Biochemist: The target is gamma-glutamylcyclotransferase from a Nitrososphaeria archaeon.

Target sequence: MSKSRVSIGLSLSEVWFFAYGWALDKSLLKKVIGECGEPRRAILHGYRLVFDVFSPSWRGGVANIVEDVDSVVYGAVYKIDQNQLIRLDEAVGVPHIFSRRKVNVMVEGIGNLESVTYISTSERKRWIKPSEQYLSAFLRGLKQLKYEDHVTQKIKKIALGEI

Starting minibinder: MIKELKEAIKELKELLKNAGKMTNEEVFERAAQIGKEVAELMGYGFWYKFLMDIAKAMLDKKMQKYAIESMIDVVEKLLRVEKAREARQ

Co-folded model of the target and the binder:
Amino acid sequence: MSKSRVSIGLSLSEVWFFAYGWALDKSLLKKVIGECGEPRRAILHGYRLVFDVFSPSWRGGVANIVEDVDSVVYGAVYKIDQNQLIRLDEAVGVPHIFSRRKVNVMVEGIGNLESVTYISTSERKRWIKPSEQYLSAFLRGLKQLKYEDHVTQKIKKIALGEI
Amino acid sequence: MIKELKEAIKELKELLKNAGKMTNEEVFERAAQIGKEVAELMGYGFWYKFLMDIAKAMLDKKMQKYAIESMIDVVEKLLRVEKAREARQ
């Protein structure tokens, strides 16, 4: 076993990215960050998914997560590099709209990992209905990851303002 | 800068109150004017595009209220940042 590759600095330029929302759709994510590896399903405990951020480009609400000790967010992790992280920053409007946050996620087949995700900087907490285009991308991403129907049905209910 | 941001917020709140009596184009044009002034205060690029995109969303009546409120939220955050910057001087 060799630890030399970890010691040569390549791992220092890479991070785990926890994706939720539009970023779960493989083809959209590739348009933003280019080629990326296979995702792994992951769960973020202690946060609740909401739609409370207005996006002019999506013409509606987009997903965000807020602290909630009794809730989970279903998503995925990708291993990405710094250039890809910068492209994500730009796509979500860091630092003015979203900010990077470190979170611990439970990753299928691996266990707990520290990851970077994006959380809104907005202080206004109100439901904003997502566009059909945004919701479709989110649901498509969840289905690509083979999440069960109860996960996608919950997202639909949140999107409709029902929960 | 604080005074100008406060005035922009006041004008946007008035726009929100009056939007029902205006055409979508009138709402867009008023918001675009206010957003352009804010973008000039903030120094270009990102702010101009972002605020104009929010204003353009006001052409869609279903999104108009959310878009006006979103512009208010953005300018209120800018005001808070500027107040904090001045307090540190």

Every structure and effect on binding discussed here is computed rather than measured.

What does p.Trp47Tyr/p.Ala67Met do to the starting binder, our template?

Structural biologist: It is predicted to be very harmful. In the template, binder Trp47 rests against target His96, and binder Ala67 against target Phe54. Methionine may be too large for the alanine's place, but the variant cannot be positioned reliably on the target, so its contacts are unknown.

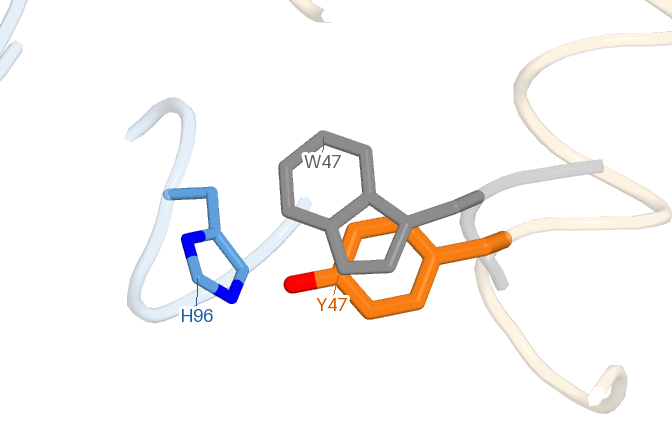
The p.Trp47Tyr replacement beside target His96, with the old side chain in gray, the new one in orange and the target in blue. In every panel, a dashed line is a polar contact in that particular model; a bond that most other predictions lack is treated as absent in the text.

Biochemist: How about p.Phe50His/p.Ile54Lys, both in helix 3?

Structural biologist: That variant is a poorer predicted binder. Binder Phe50 and Ile54 cover target Ile97 and Pro56, respectively. Polar or charged side chains probably suit this nonpolar surface less well, though there is no trustworthy model of the new complex to confirm it.

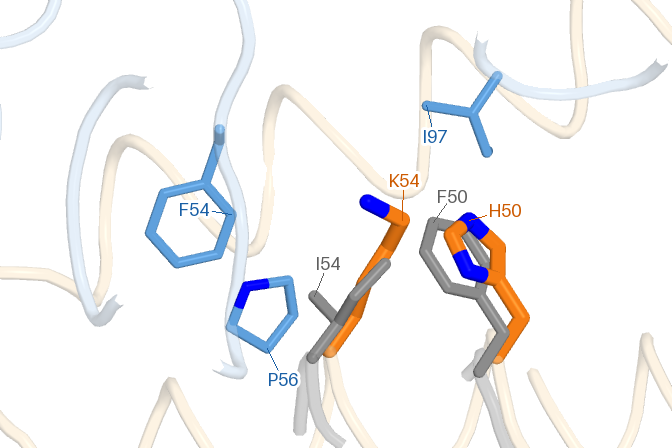
The p.Phe50His/p.Ile54Lys replacements with target Phe54, Pro56 and Ile97.

Biochemist: And p.Phe46Gln/p.Met63Arg?

Structural biologist: A large predicted loss, so the template stays. Binder Phe46 lies against target His96, while Met63, in helix 4, meets target Phe54 and Arg59. Glutamine gives up an aromatic surface, and arginine could bring like charges together. Both ideas are conjecture, since the variant's placement is uncertain.

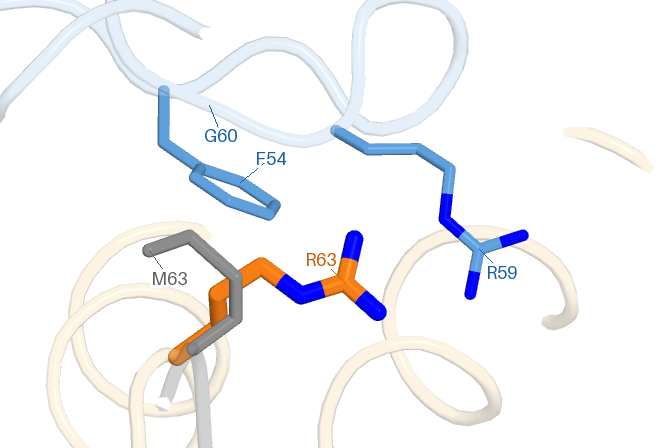
The p.Met63Arg replacement near target Phe54, Arg59 and Gly60.

Biochemist: What happens with p.Tyr44Asp/p.Met63Leu?

Structural biologist: It is expected to enhance affinity greatly, and becomes the template. Tyr44, in a binder loop, has no consistent partner, whereas Asp44 hydrogen-bonds to target His96. Leu63 keeps the methionine's contact with target Arg59, which now also forms a salt bridge with binder Asp60. Binder Phe46 and Glu69 add packing against target Ile97 and Arg126, respectively. The new polar links plausibly help, but the credit cannot be divided between the replacements.

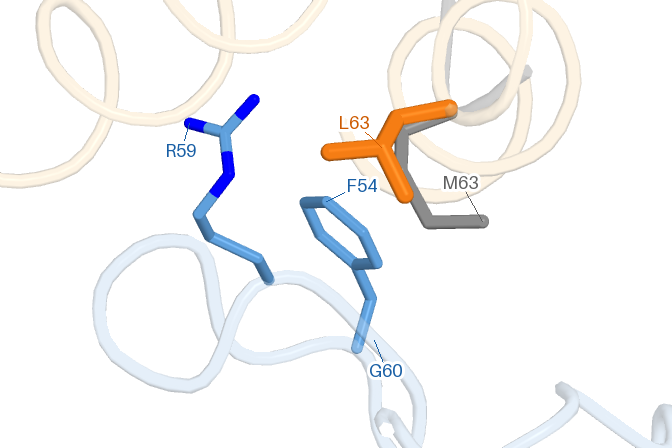
The p.Met63Leu replacement near target Phe54, Arg59 and Gly60.

Biochemist: On that template, what of p.Phe50Ile/p.Tyr66Asp/p.Lys77His?

Structural biologist: The combination is predicted to be deleterious. Here Ile50 loses the phenylalanine's hold on target Pro56 and Ile97. Asp66 still meets target Phe54 and Ile128, but sets a carboxylate against them. His77 hydrogen-bonds to target His96, yet lacks the lysine's bond to target Thr121. Any of these could contribute.

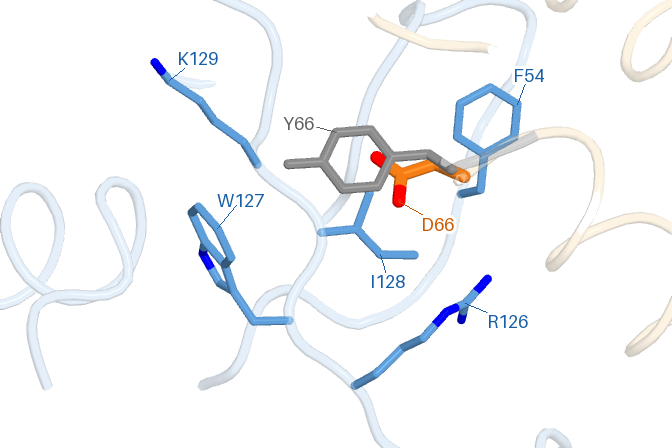
The p.Tyr66Asp replacement among target Phe54, Arg126, Trp127 and Ile128.

Biochemist: How does p.Phe46Met/p.Asp53Ser/p.Ala67Gly fare?

Structural biologist: It is a much poorer predicted binder. Met46 only grazes target His96, where phenylalanine covers both His96 and Ile97. Ser53 preserves the contact with target Pro56, but Gly67 hardly reaches target Phe54. Thinner packing is a likely cause, and glycine may also loosen helix 4.

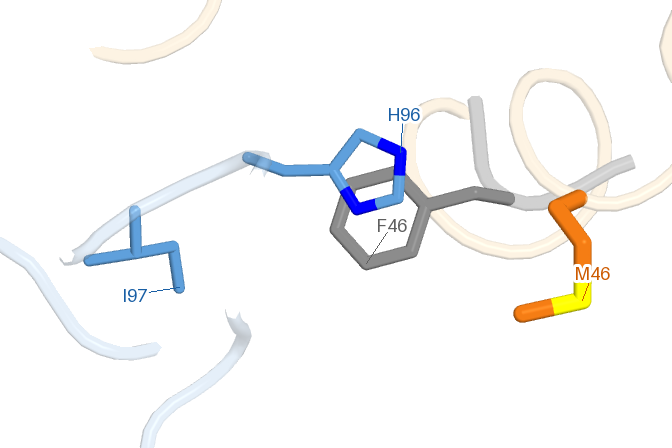
The p.Phe46Met replacement beside target His96 and Ile97.

Biochemist: What about p.Trp47Leu/p.Lys77Asn?

Structural biologist: This pair is predicted to be helpful and is carried forward. Leu47 sits against target His96 as tryptophan does, with less bulk. Asn77 exchanges the lysine's hydrogen bonds to target Thr121 and the His96 backbone for a bond to the target's Pro95 backbone. Binder Asp73 gains a hydrogen bond to target Ser122 while losing its salt bridge to Arg126. Smaller side chains may let the helices settle better against these target loops.

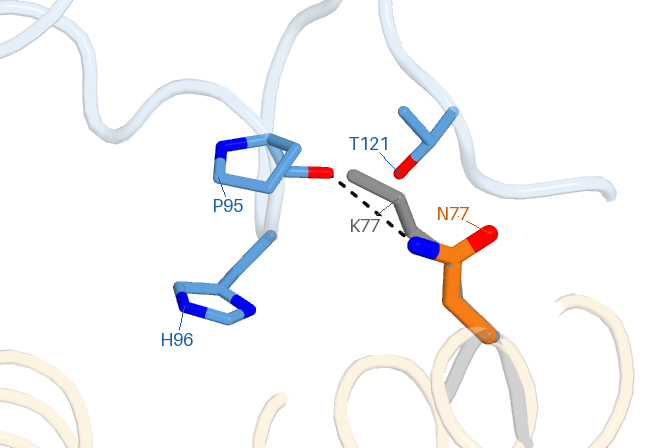
The p.Lys77Asn replacement with target Pro95, His96 and Thr121, the old binder superimposed on the new pose.

Biochemist: And p.Asp44Asn/p.Ala67Ile?

Structural biologist: Expected affinity drops sharply. Asp44 only brushes target His96 in this template, and Asn44 has no lasting contact. Ile67 still touches target Phe54, but binder Ala57 and Ser70 lose that ring, and binder Asp53 leaves target Pro56. I infer that the branched side chain props apart surfaces that alanine lets close.

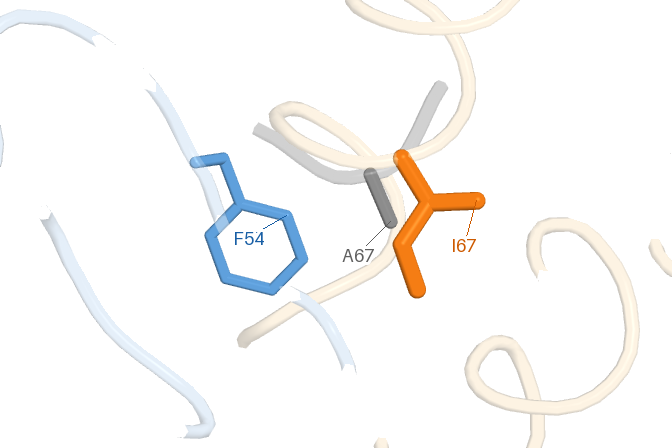
The p.Ala67Ile replacement beside target Phe54.

Biochemist: What comes of p.Phe50Ile/p.Leu63Phe/p.Ser70Thr?

Structural biologist: A predicted gain, making this the template. Ile50 keeps contact with target His96 and Ile97 and adds Gly93. Phe63 lies against target Phe54 and Arg59, like the leucine, but offers a flat face suited to aromatic and guanidinium groups. Thr70 has less contact with target Phe54 than serine does, and binder Asp44 regains its hydrogen bond to target His96. Since p.Phe50Ile also appears in an earlier predicted loss, its value may depend on its neighbors, or the accompanying replacements may decide both outcomes.

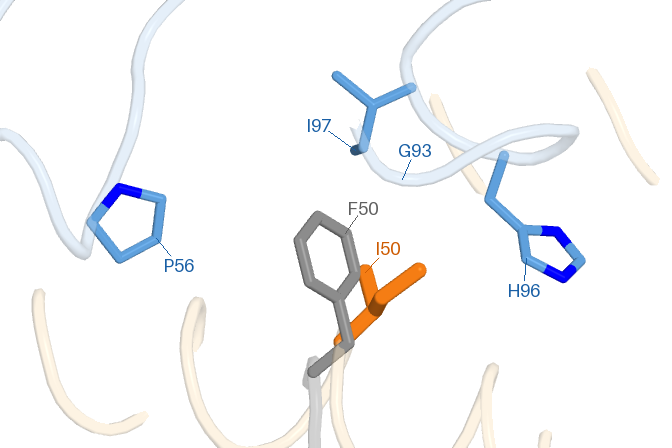
The p.Phe50Ile replacement among target Pro56, Gly93, His96 and Ile97.

Biochemist: How about p.Glu69Lys/p.Asp73Trp, in helix 4?

Structural biologist: That is predicted to be strongly deleterious. Binder Glu69 and Asp73 form salt bridges with target Arg126 and Arg124, respectively, and Asp73 hydrogen-bonds to target Ser122. Lys69 finds no stable partner, while Trp73 leans on target Ile97, Thr121 and Ser122 without those polar links. This arginine-bearing loop appears to favor acidic partners.

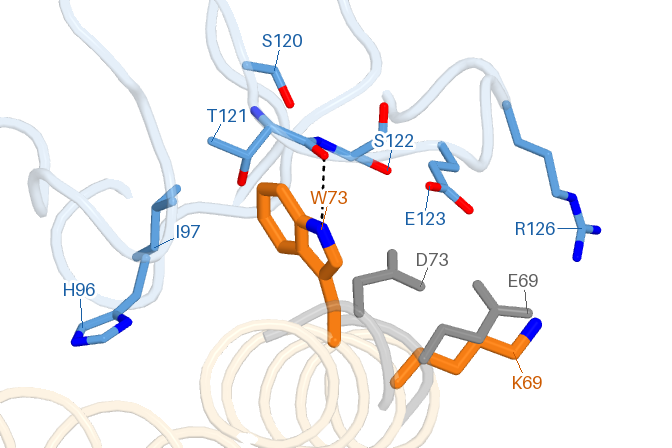
The p.Glu69Lys/p.Asp73Trp replacements with target Ile97, Thr121, Ser122 and Arg126.

Biochemist: What does p.Ala67Met/p.Arg80Asn do?

Structural biologist: It is expected to reduce affinity substantially. Binder Arg80 forms a salt bridge with target Glu123 and bonds to the target's Thr121 backbone; the shorter, neutral asparagine does neither. Met67 reaches target Pro56 as well as Phe54, but more contact need not mean a better fit. Lost polar links, crowding or both could be responsible.

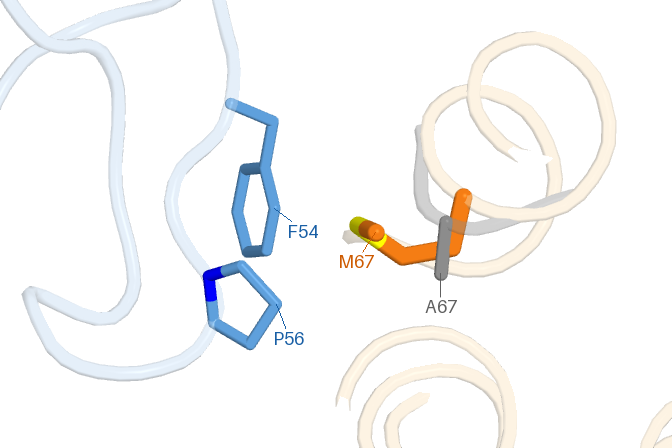
The p.Ala67Met replacement beside target Phe54 and Pro56.

Biochemist: And p.Phe46His/p.Ala67Lys/p.Leu78Val?

Structural biologist: A heavy predicted loss, with the binder docked differently. His46 gives up the phenylalanine's packing against target Glu90 and Gly93. Position 67 leaves target Phe54, its lysine bonding to target Asp70 and Ser71, and position 78 moves from the edge of target His96 to target Met106. A long, charged residue at 67 may be incompatible with the original site.

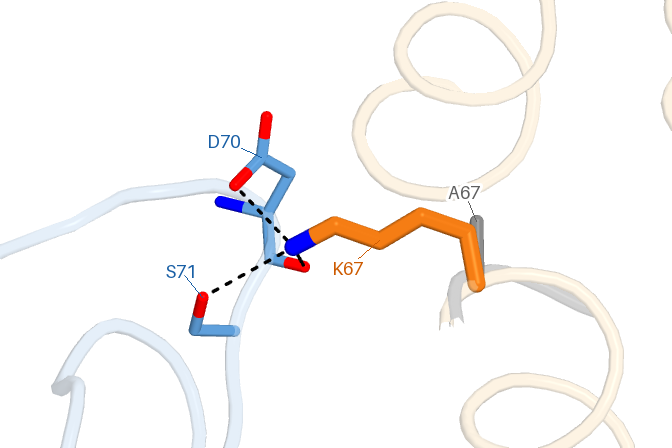
The p.Ala67Lys replacement with target Asp70 and Ser71, the old binder superimposed on the new pose.

Biochemist: Where does p.Asp44His/p.Val74His stand?

Structural biologist: It is predicted to be very harmful. Binder Val74 only skims target His96 and Ile97, whereas His74 presses on both and bonds to the His96 backbone. However, His44 loses the aspartate's hydrogen bond to that same target histidine, and binder Ile50, Ala67 and Asn77 lose contact with target Gly93, Phe54 and Thr121, respectively. The local additions seem to come at the expense of the wider fit.

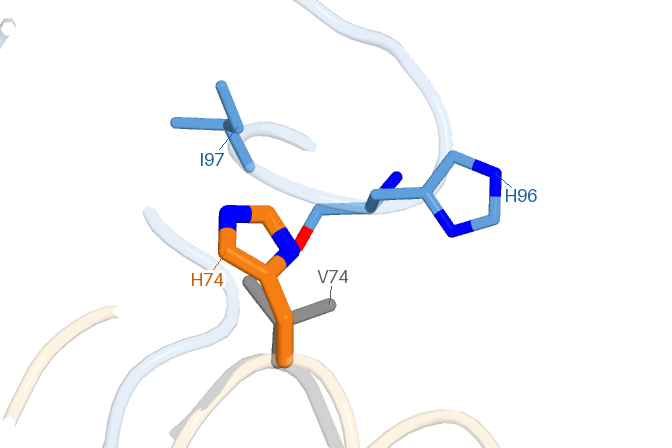
The p.Val74His replacement beside target His96 and Ile97.

Biochemist: What about p.Ile54Met/p.Leu78Lys?

Structural biologist: The pair is predicted to be neutral, and the template is retained. Met54 keeps the isoleucine's contact with target Pro56 and extends to target Phe54. Lys78 hydrogen-bonds to target His96, which leucine scarcely reaches. The contacts do not explain why these additions bring no net benefit.

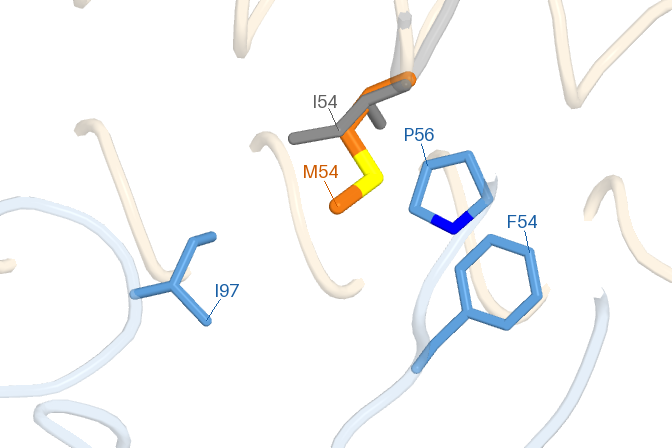
The p.Ile54Met replacement among target Phe54, Pro56 and Ile97.

Biochemist: How does p.Ile50Asn/p.Glu69Phe compare?

Structural biologist: It is a far poorer predicted binder. Asn50 makes only glancing contact with target Gly93, His96 and Ile97, which isoleucine covers. Phe69 lies along target Arg124 and Arg126 but cannot reproduce the glutamate's salt bridge to Arg126. Each site apparently receives less suitable chemistry: an amide for hydrophobic packing, and a neutral ring for charge pairing.

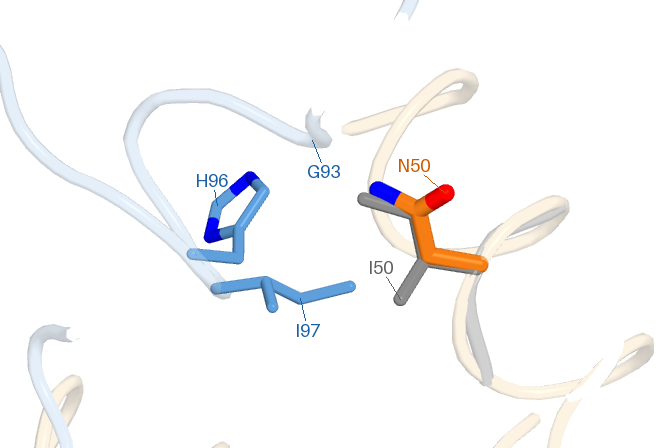
The p.Ile50Asn replacement with target Gly93, His96 and Ile97.

Biochemist: And p.Leu47Arg/p.Asp53His?

Structural biologist: Together they are expected to reduce affinity greatly. Arg47 stays against target His96, and His53 improves on the aspartate's faint contact with target Pro56 while hydrogen-bonding to target Ser57. Elsewhere, binder Asp44 loses its bond to target His96, and binder Phe46 and Ile50 slip off target Glu90 and Gly93, respectively. That disturbance may outweigh the new bond.

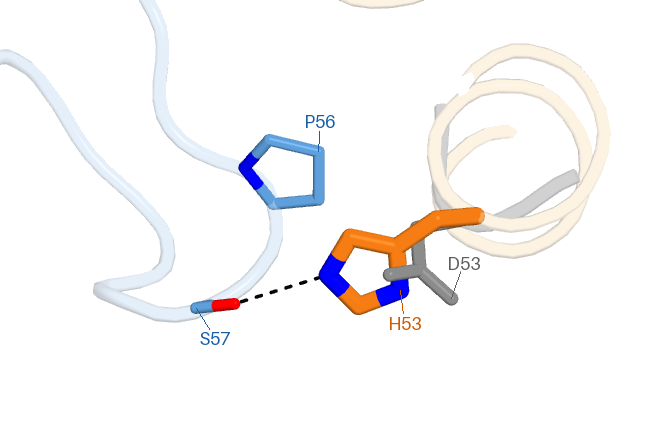
The p.Asp53His replacement beside target Pro56 and Ser57.

Biochemist: What is the outlook for p.Leu47Asn/p.Asp60Asn/p.Phe63Tyr?

Structural biologist: A large predicted loss. Asn47 lacks the leucine's packing against target His96, and neutralizing Asp60, in a binder loop, removes the salt bridge to target Arg59. Tyr63 retains the ring's contacts with target Phe54 and Arg59 and adds a bond to the Arg59 backbone. The asparagines are therefore the likelier culprits, though neither is tested alone.

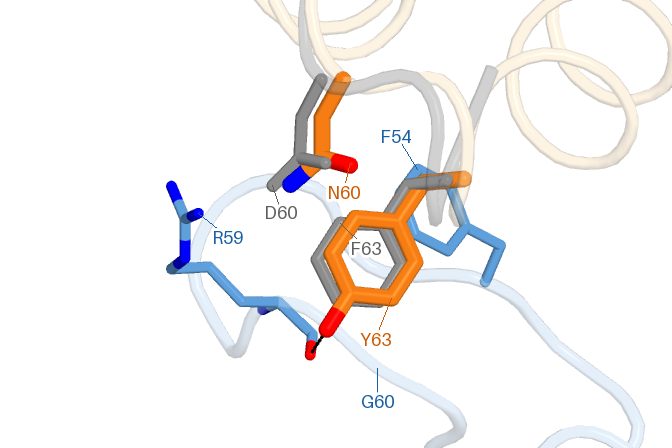
The p.Asp60Asn/p.Phe63Tyr replacements near target Phe54, Arg59 and Gly60.

Biochemist: What happens with p.Ile50Val/p.Tyr66Lys?

Structural biologist: It is predicted to be harmless but no real improvement, so the template stands. Val50 keeps target His96 and Ile97 while losing Gly93, and binder Ala67 loses its contact with target Phe54. Lys66 meets target Phe54 and Ile128 as tyrosine does, perhaps because its hydrocarbon stem can stand in for the ring.

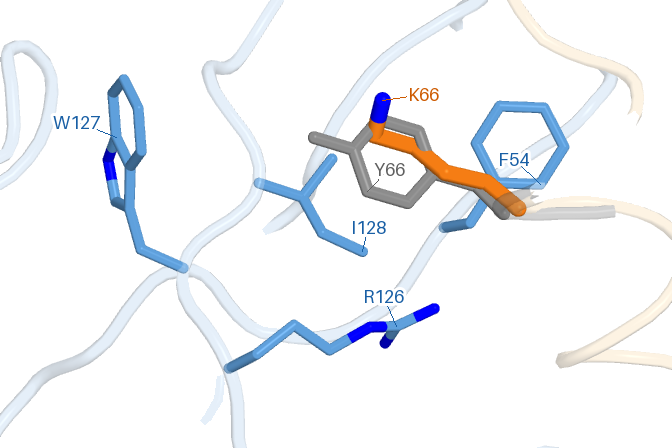
The p.Tyr66Lys replacement among target Phe54, Arg126, Trp127 and Ile128.

Biochemist: Which variant ranks highest overall?

Structural biologist: The current template, a far better predicted binder than the start, from which it differs by p.Tyr44Asp/p.Trp47Leu/p.Phe50Ile/p.Met63Phe/p.Ser70Thr/p.Lys77Asn.

Its sequence: MIKELKEAIKELKELLKNAGKMTNEEVFERAAQIGKEVAELMGDGFLYKILMDIAKAMLDKKFQKYAIETMIDVVENLLRVEKAREARQ

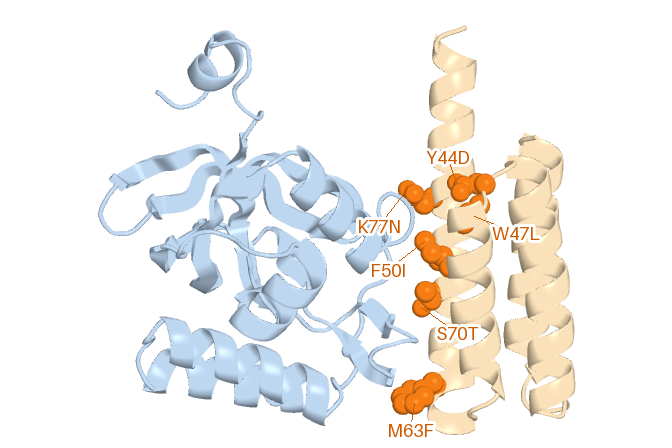
The whole final complex, with the target in pale blue, the binder in pale orange and side chains that differ from the start as orange spheres.

Biochemist: So what does this target want from a binder?

Structural biologist: The predictions favor close nonpolar packing bordered by matched charges, though preferences at single positions are inferred from grouped replacements. Around target Gly93, His96 and Ile97, they favor hydrophobic binder residues: Phe46, Leu47 and isoleucine or valine at 50, with Asp44 supplying a hydrogen bond to target His96. Around target Phe54 and Pro56, they favor binder Ile54 or Met54, Ala57, Phe63 and Ala67, plus a long side chain such as tyrosine or lysine at 66.

At the borders, the favored design pairs binder Asp60, Glu69 and Asp73 with target Arg59, Arg126 and Arg124, respectively, and binder Arg80 with target Glu123, while binder Asn77 rests on target Thr121.

The predictions argue against removing those charges, putting strongly polar residues at 46, 47 or 50, or changing Ala67, where every variant with a larger or smaller residue fares much worse. They favor preserving the whole fit over adding a hydrogen bond that comes with lost contacts elsewhere.